# Substitutions in an antibody Fv against NAD kinase

The target is NAD kinase (nadK) from Syntrophomonas wolfei.

Target sequence: MKIILVNNRFKENTEKKAQEIAGQLSALNVEVIIDNGLDEPYAGTVDFIMVLGGDGTMLRAARRYGQRAIPVLGVNMGTVGFLSNIEINELAEYLPLILREEYSLEARMMLEVAVFQQQSLLTRVFCLNELLLRSNSPRMLSFALEISGQKLEPYRGDGLIVSTTTGSTAYSLSAGGPIADPQLDAFIVTPVASHIINKRPLVVSPEREISLHLLEEREAIIGIDGQIKMDFGAENRVLIKRAPHPLLMVNLKAKPFFTSIDRSLQRQ

Starting Fv, with each chain numbered sequentially: VH: QVQLVQSGAEVKKPGSSVKVSCKASGGTFSSYAIHWVRQAPGQGLEWMGVIIPILGTADYNQRFKGRVTITADESTSTAYMELSSLRSEDTAVYYCARGHTWKTSHGYFDYWGQGTLVTVSS VL: DIVMTQTPLSLSVTPGQPASISCRSSQSLLHSIGFNYLYWYLQKPGQSPQLLIYLGSNRASGVPDRFSGSGSGTDFTLKISRVEAEDVGVYYCMQALQTPLTFGQGTKLEIK

All structures and binding outcomes here are computed rather than measured.

## Candidate 1: heavy S31N / light Y39H

After heavy S31N / light Y39H, the binder is predicted to hold the target more tightly than the starting design does. The start has no reliable placement on the target, so there are no old contacts to compare. Heavy N31, in CDR-H1, now rests against target S104 and L105 and hydrogen-bonds to the L105 backbone, a natural job for a small polar group beside a strand. Light H39, in CDR-L1, makes no lasting contact, though it could influence loop shape. Either substitution may be responsible, and both go into the incumbent, the best design so far.

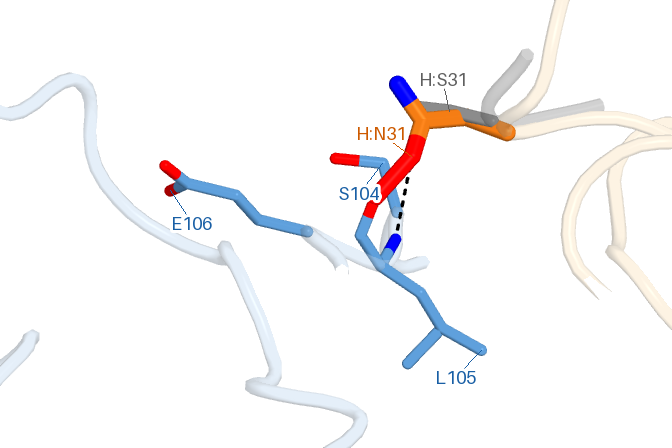
Heavy S31N beside target S104, L105 and E106, with the old side chain gray, the new one orange and target residues blue. The close-ups each come from a single predicted structure, whose polar contacts are dashed; the text follows the consensus of the predictions, so the two can differ.

## Candidate 2: heavy H106K / light L55Y

According to the prediction, the heavy H106K / light L55Y variant binds far worse than the incumbent. Heavy H106, in CDR-H3, lies against target E101 and hydrogen-bonds to it, while light L55, in CDR-L2, leans on target R100. With both replaced, no dependable binding mode remains. Lysine looks attractive beside glutamate, but it may not reproduce the ring's geometry, and tyrosine may crowd the arginine. Neither is kept.

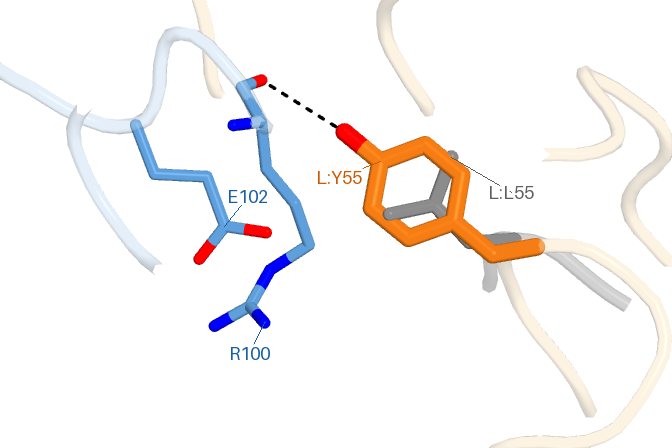
Light L55Y with target R100 and E102.

## Candidate 3: heavy N31S/L55M

Heavy N31S/L55M, in CDR-H1 and CDR-H2, strengthens predicted binding. The restored serine touches target S104 and L105 and bonds to the L105 backbone just as asparagine does, so the amide seems unnecessary. Methionine takes over leucine's hydrophobic contact with target L248.

The new interactions are in CDR-H3, where heavy W102 hydrogen-bonds to target Y103 and heavy K103 forms a salt bridge with target D47. That suggests a subtle reseating of the Fv, which cannot be assigned to either substitution alone. This becomes the incumbent.

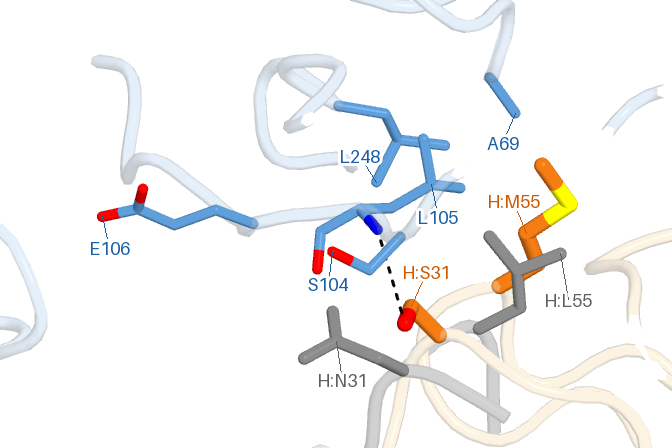
Heavy N31S/L55M with target A69, S104, L105, E106 and L248.

## Candidate 4: heavy K103H / light S32F

Judged against the incumbent, heavy K103H / light S32F confers greatly diminished predicted binding. Heavy K103 pairs with target D47 and E101, and light S32, in CDR-L1, has a backbone hydrogen bond with target N29. The variant cannot be placed with confidence. Histidine, shorter and mostly neutral, is probably a poor partner for those carboxylates, and phenylalanine may need more room than the serine site offers. The incumbent stays.

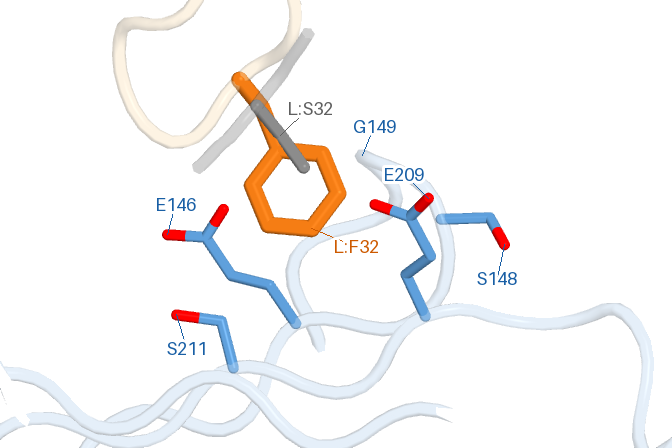
Light S32F, with the incumbent superimposed on the candidate's pose, near target E146, S148, G149, E209 and S211.

## Candidate 5: heavy M55L/G56D

Grafting heavy M55L/G56D onto the incumbent leaves its modelled grip about unchanged. Where heavy M55 sits against target L248, leucine only grazes target A69 and L248. Its CDR-H2 neighbour, position 56, has no persistent contact as glycine or aspartate. Heavy K103 also loses its salt bridge to target D47, so the contacts look poorer than the outcome suggests. The pair is not adopted.

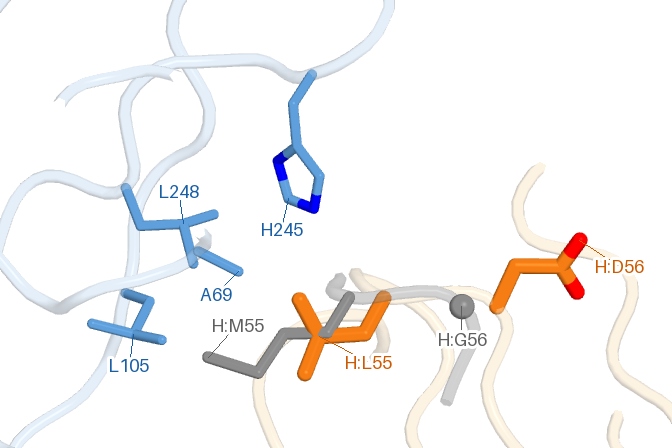
Heavy M55L/G56D with target A69, L105, H245 and L248.

## Candidate 6: heavy M55L/T104P

After heavy M55L/T104P, the binder is expected to hold on more tightly than the incumbent does. This time leucine settles against target A69 as well as methionine's partner, L248, and light H31 picks up target M1. Heavy position 104, in CDR-H3, does not steadily engage the target before or after.

Proline restricts the backbone and might steady the loop carrying heavy K103 and H106. That is only an inference, since the leucine arrives with it. Both are carried forward.

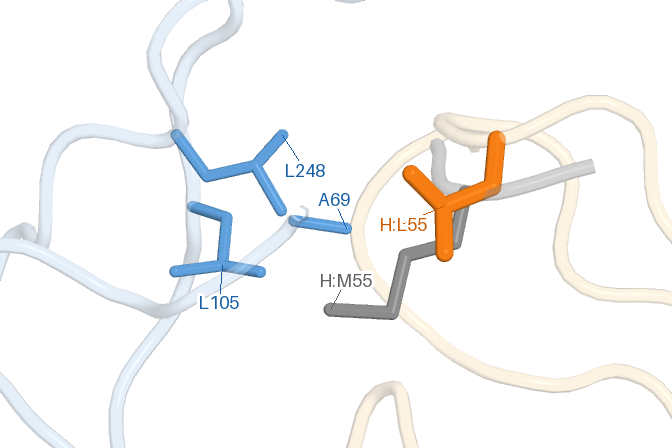
Heavy M55L with target A69, L105 and L248.

## Candidate 7: heavy G27D/P104T

According to the prediction, the heavy G27D/P104T variant binds much like the incumbent. Neither position 27, in CDR-H1, nor position 104 holds a contact in either design. Removing the proline has no evident cost here, so either it matters little or the aspartate compensates. The incumbent keeps heavy G27 and P104.

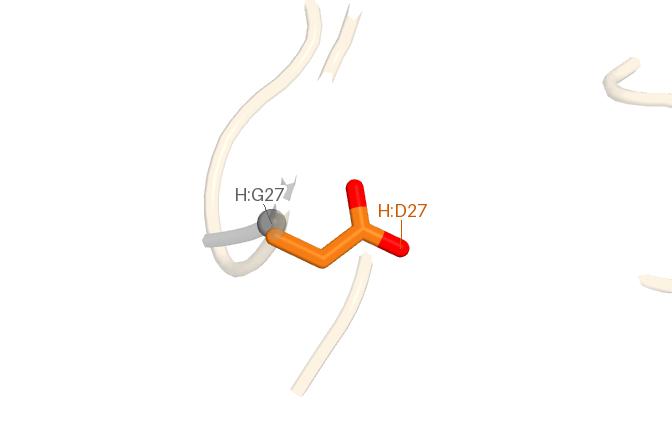
Heavy G27D, with no target residue near enough to draw.

## Candidate 8: heavy S30R / light S32D

Heavy S30R / light S32D, in CDR-H1 and CDR-L1, leaves computed binding essentially as is. The arginine just brushes target A107, where serine has no regular partner. Light position 32 skims target M1 and N29 with either side chain. Elsewhere, packing is lost between heavy I54 and target E106, light H31 and target M1, and light L55 and target R100. The contacts do not explain why this costs so little. Neither substitution is retained.

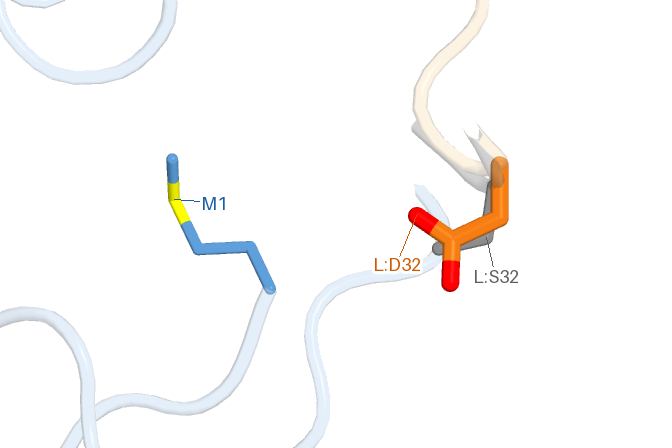
Light S32D beside target M1.

## Candidate 9: heavy T57Y/P104T

Judged against the incumbent, heavy T57Y/P104T confers diminished binding in the prediction. Tyrosine at position 57, in CDR-H2, finds no stable partner, just like the threonine it replaces, and position 104 remains unengaged. However, heavy L55 comes off target A69 and light H31 comes off target M1. The larger ring may disturb CDR-H2, or losing proline may matter in this setting. The candidate is dropped.

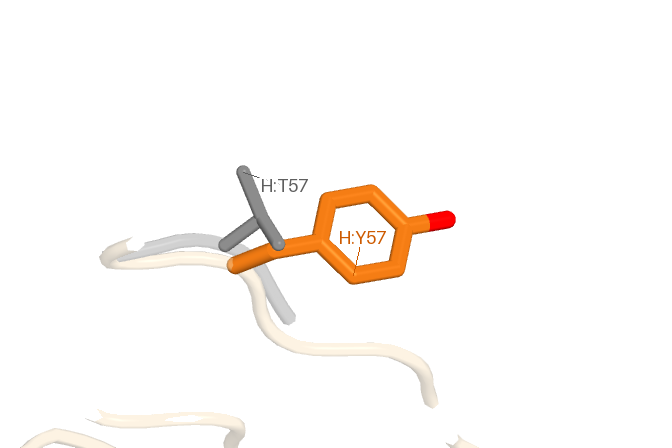
Heavy T57Y, with no target residue within drawing range.

## Candidate 10: heavy P104T/Y108W

Grafting heavy P104T/Y108W onto the incumbent leaves its predicted grip much the same. Heavy Y108, in CDR-H3, hydrogen-bonds to target E102. Tryptophan lacks the hydroxyl and lies against that glutamate instead, perhaps a roughly even trade of polar bonding for surface contact. Heavy position 104 still has no steady partner, and light H31 loses target M1. The incumbent stands.

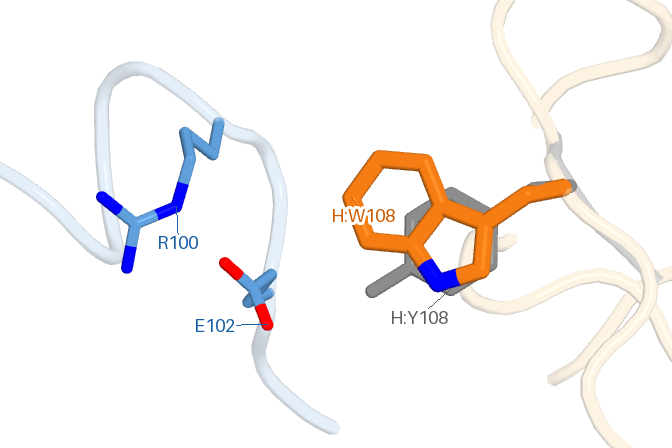
Heavy Y108W with target R100 and E102.

## Candidate 11: heavy H35S/P104T

After heavy H35S/P104T, the binder is modelled as holding on more loosely than the incumbent does. Neither site consistently touches the target in either design, yet heavy L55 loses target A69 and heavy K103 loses its salt bridge to target D47. Heavy position 35, at the end of CDR-H1, typically helps support the binding loops, so shrinking it might let them shift. The proline reversion could also contribute. Both are discarded.

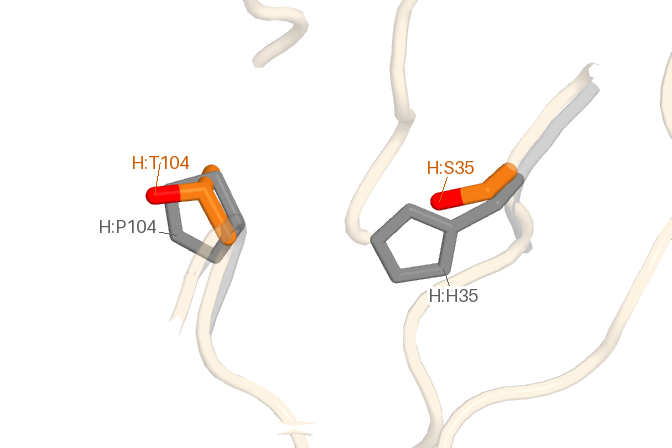
Heavy H35S/P104T, with no target residue close enough to show.

## Candidate 12: light H31I

According to the prediction, the light H31I variant binds better than the incumbent. As a lone substitution it earns the credit, although the mechanism appears indirect. Histidine at this CDR-L1 site touches target M1, whereas isoleucine has no sustained contact. Nearby light I33 gains target V30, while heavy I54 gives up target E106. Plausibly the loop settles so that light I33 makes a better hydrophobic fit. This is the new incumbent.

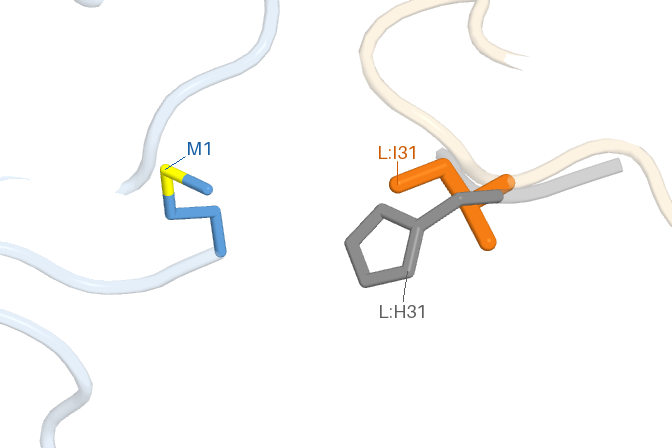
Light H31I near target M1.

## Candidate 13: light S32D

The CDR-L1 substitution light S32D weakens predicted binding. The backbone hydrogen bond with target N29 survives, but farther away heavy S31 loses its packing against target L105 and heavy H100 loses target E102. The added charge may nudge the whole Fv, though the local contacts give no clear cause. Candidate 8 tolerates this aspartate alongside heavy R30 and light H31, so its effect seems to depend on context. Serine stays.

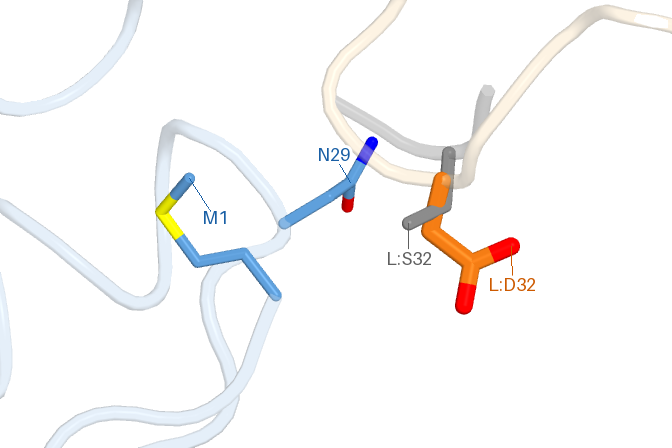
Light S32D with target M1 and N29.

## Candidate 14: light I33L

Judged against the incumbent, light I33L confers slightly diminished computed binding. Isoleucine at this CDR-L1 position reaches target M1 and V30, while leucine keeps only M1. Heavy Y108 also loses its hydrogen bond to target E102, although heavy I54 regains target E106. The two side chains are isomers, so the small penalty probably reflects where they branch. Isoleucine is retained.

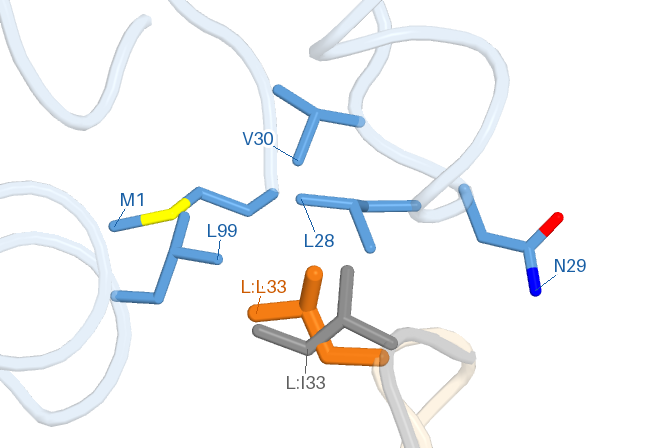
Light I33L with target M1, L28, N29, V30 and L99.

## Candidate 15: light N58D

Grafting light N58D onto the incumbent leaves its expected grip about unchanged. Asparagine at this CDR-L2 site has no lasting contact, whereas aspartate forms a salt bridge with target R100. Light Y54 gains a hydrogen bond to the same arginine, and heavy S31 slips off target L105. That loss, or the cost of stripping water from the charges, may cancel the benefit. The substitution is not carried forward.

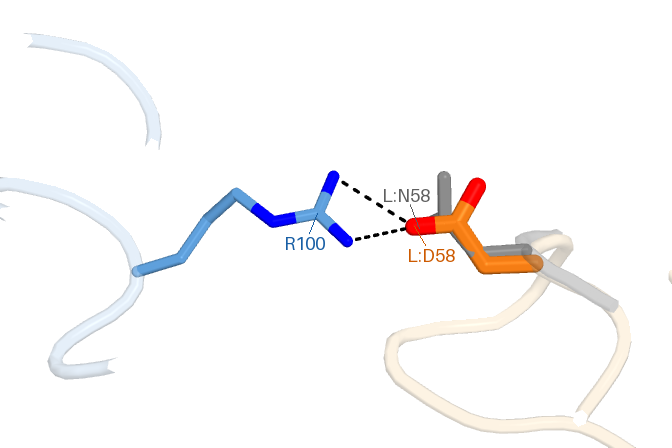
Light N58D beside target R100.

## Candidate 16: heavy P104T/H106Q / light I31H

After heavy P104T/H106Q / light I31H, the binder is predicted to hold on far more loosely than the incumbent does. Of the replaced residues, only heavy H106 has a steady contact, its hydrogen bond to target E101. The variant has no trustworthy docked position.

Glutamine can donate hydrogen bonds, but it lacks histidine's rigid ring. Together with candidate 2, this suggests that heavy H106 matters, although neither candidate isolates it and this one also undoes the favorable light H31I. The incumbent is kept.

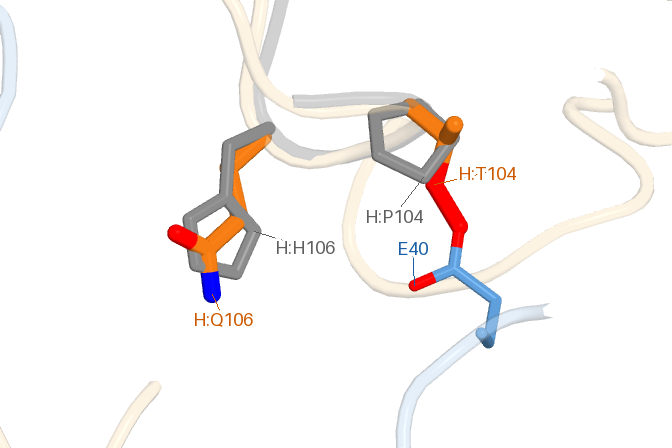
Heavy P104T/H106Q, with the incumbent superimposed on the candidate's pose, near target E40.

## Candidate 17: light L55F

According to the prediction, the light L55F variant binds about as well as the incumbent. Phenylalanine lies against target R100 as leucine does, while heavy I54 gains target E106 and heavy S31 loses target L105. An aromatic ring evidently fits here. That shifts suspicion in candidate 2 toward heavy H106K, without clearing the tyrosine's extra hydroxyl. Leucine stays.

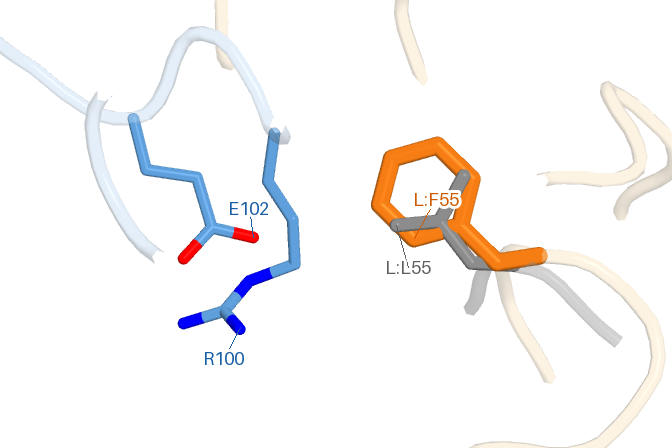
Light L55F with target R100 and E102.

## The resulting design: heavy T104P / light H31I/Y39H

The best design overall is candidate 12: VH: QVQLVQSGAEVKKPGSSVKVSCKASGGTFSSYAIHWVRQAPGQGLEWMGVIIPILGTADYNQRFKGRVTITADESTSTAYMELSSLRSEDTAVYYCARGHTWKPSHGYFDYWGQGTLVTVSS VL: DIVMTQTPLSLSVTPGQPASISCRSSQSLLISIGFNYLHWYLQKPGQSPQLLIYLGSNRASGVPDRFSGSGSGTDFTLKISRVEAEDVGVYYCMQALQTPLTFGQGTKLEIK

It differs from the start by heavy T104P and light H31I/Y39H, since heavy positions 31 and 55 have returned to their original residues. Its predicted binding is far better than the start's, with moderate confidence in the modelled interface. None of the substituted side chains steadily touches the target, which suggests that they act by positioning other residues.

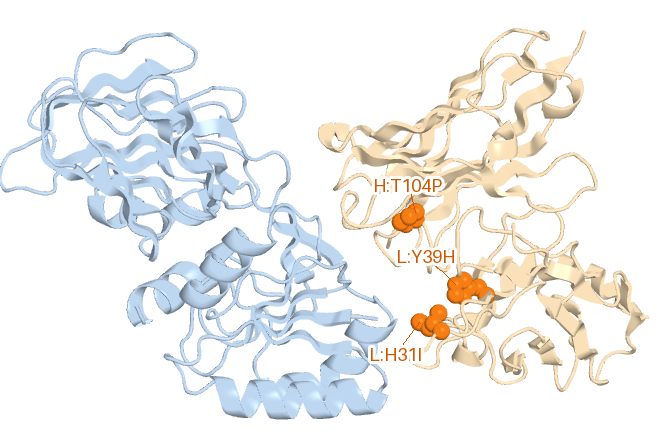
The whole final complex, with the target pale blue, the binder pale orange and side chains that differ from the start as orange spheres.

## What this target wants from a binder

The predictions favor a CDR-H3 that complements the charged stretch from target R100 to E102. That means a long cation at heavy K103 for target D47 and E101, and histidine at heavy 106 to hydrogen-bond to E101. Heavy H100 bonds to the target R100 backbone, and heavy 108 meets target E102 with tyrosine or, apparently, tryptophan.

Around that polar center, they favor mostly hydrophobic packing. Heavy W102 covers target P71 and L105, heavy I54 covers target L105, A107 and L248, and heavy L55 covers target A69 and L248. Heavy Y32 and a small polar residue at heavy 31 lie along the strand at target S104. Light I33, slightly preferred over leucine, fits target M1 and V30, and light F35 meets target L99 and R100. Light 55 can face that arginine with leucine or phenylalanine.

In supporting positions, the predictions favor isoleucine over histidine at light 31, with serine beside it at light 32, where the backbone bond to target N29 forms. Light H39 and heavy P104 belong to improved designs, but neither is tested alone.

They argue against replacing heavy K103 or H106, putting phenylalanine at light 32, shrinking heavy H35 or enlarging heavy T57, though all of that evidence comes from combined substitutions. Aspartate at light 32 is disfavored beside light I31, and an added salt bridge to target R100 brings no predicted gain.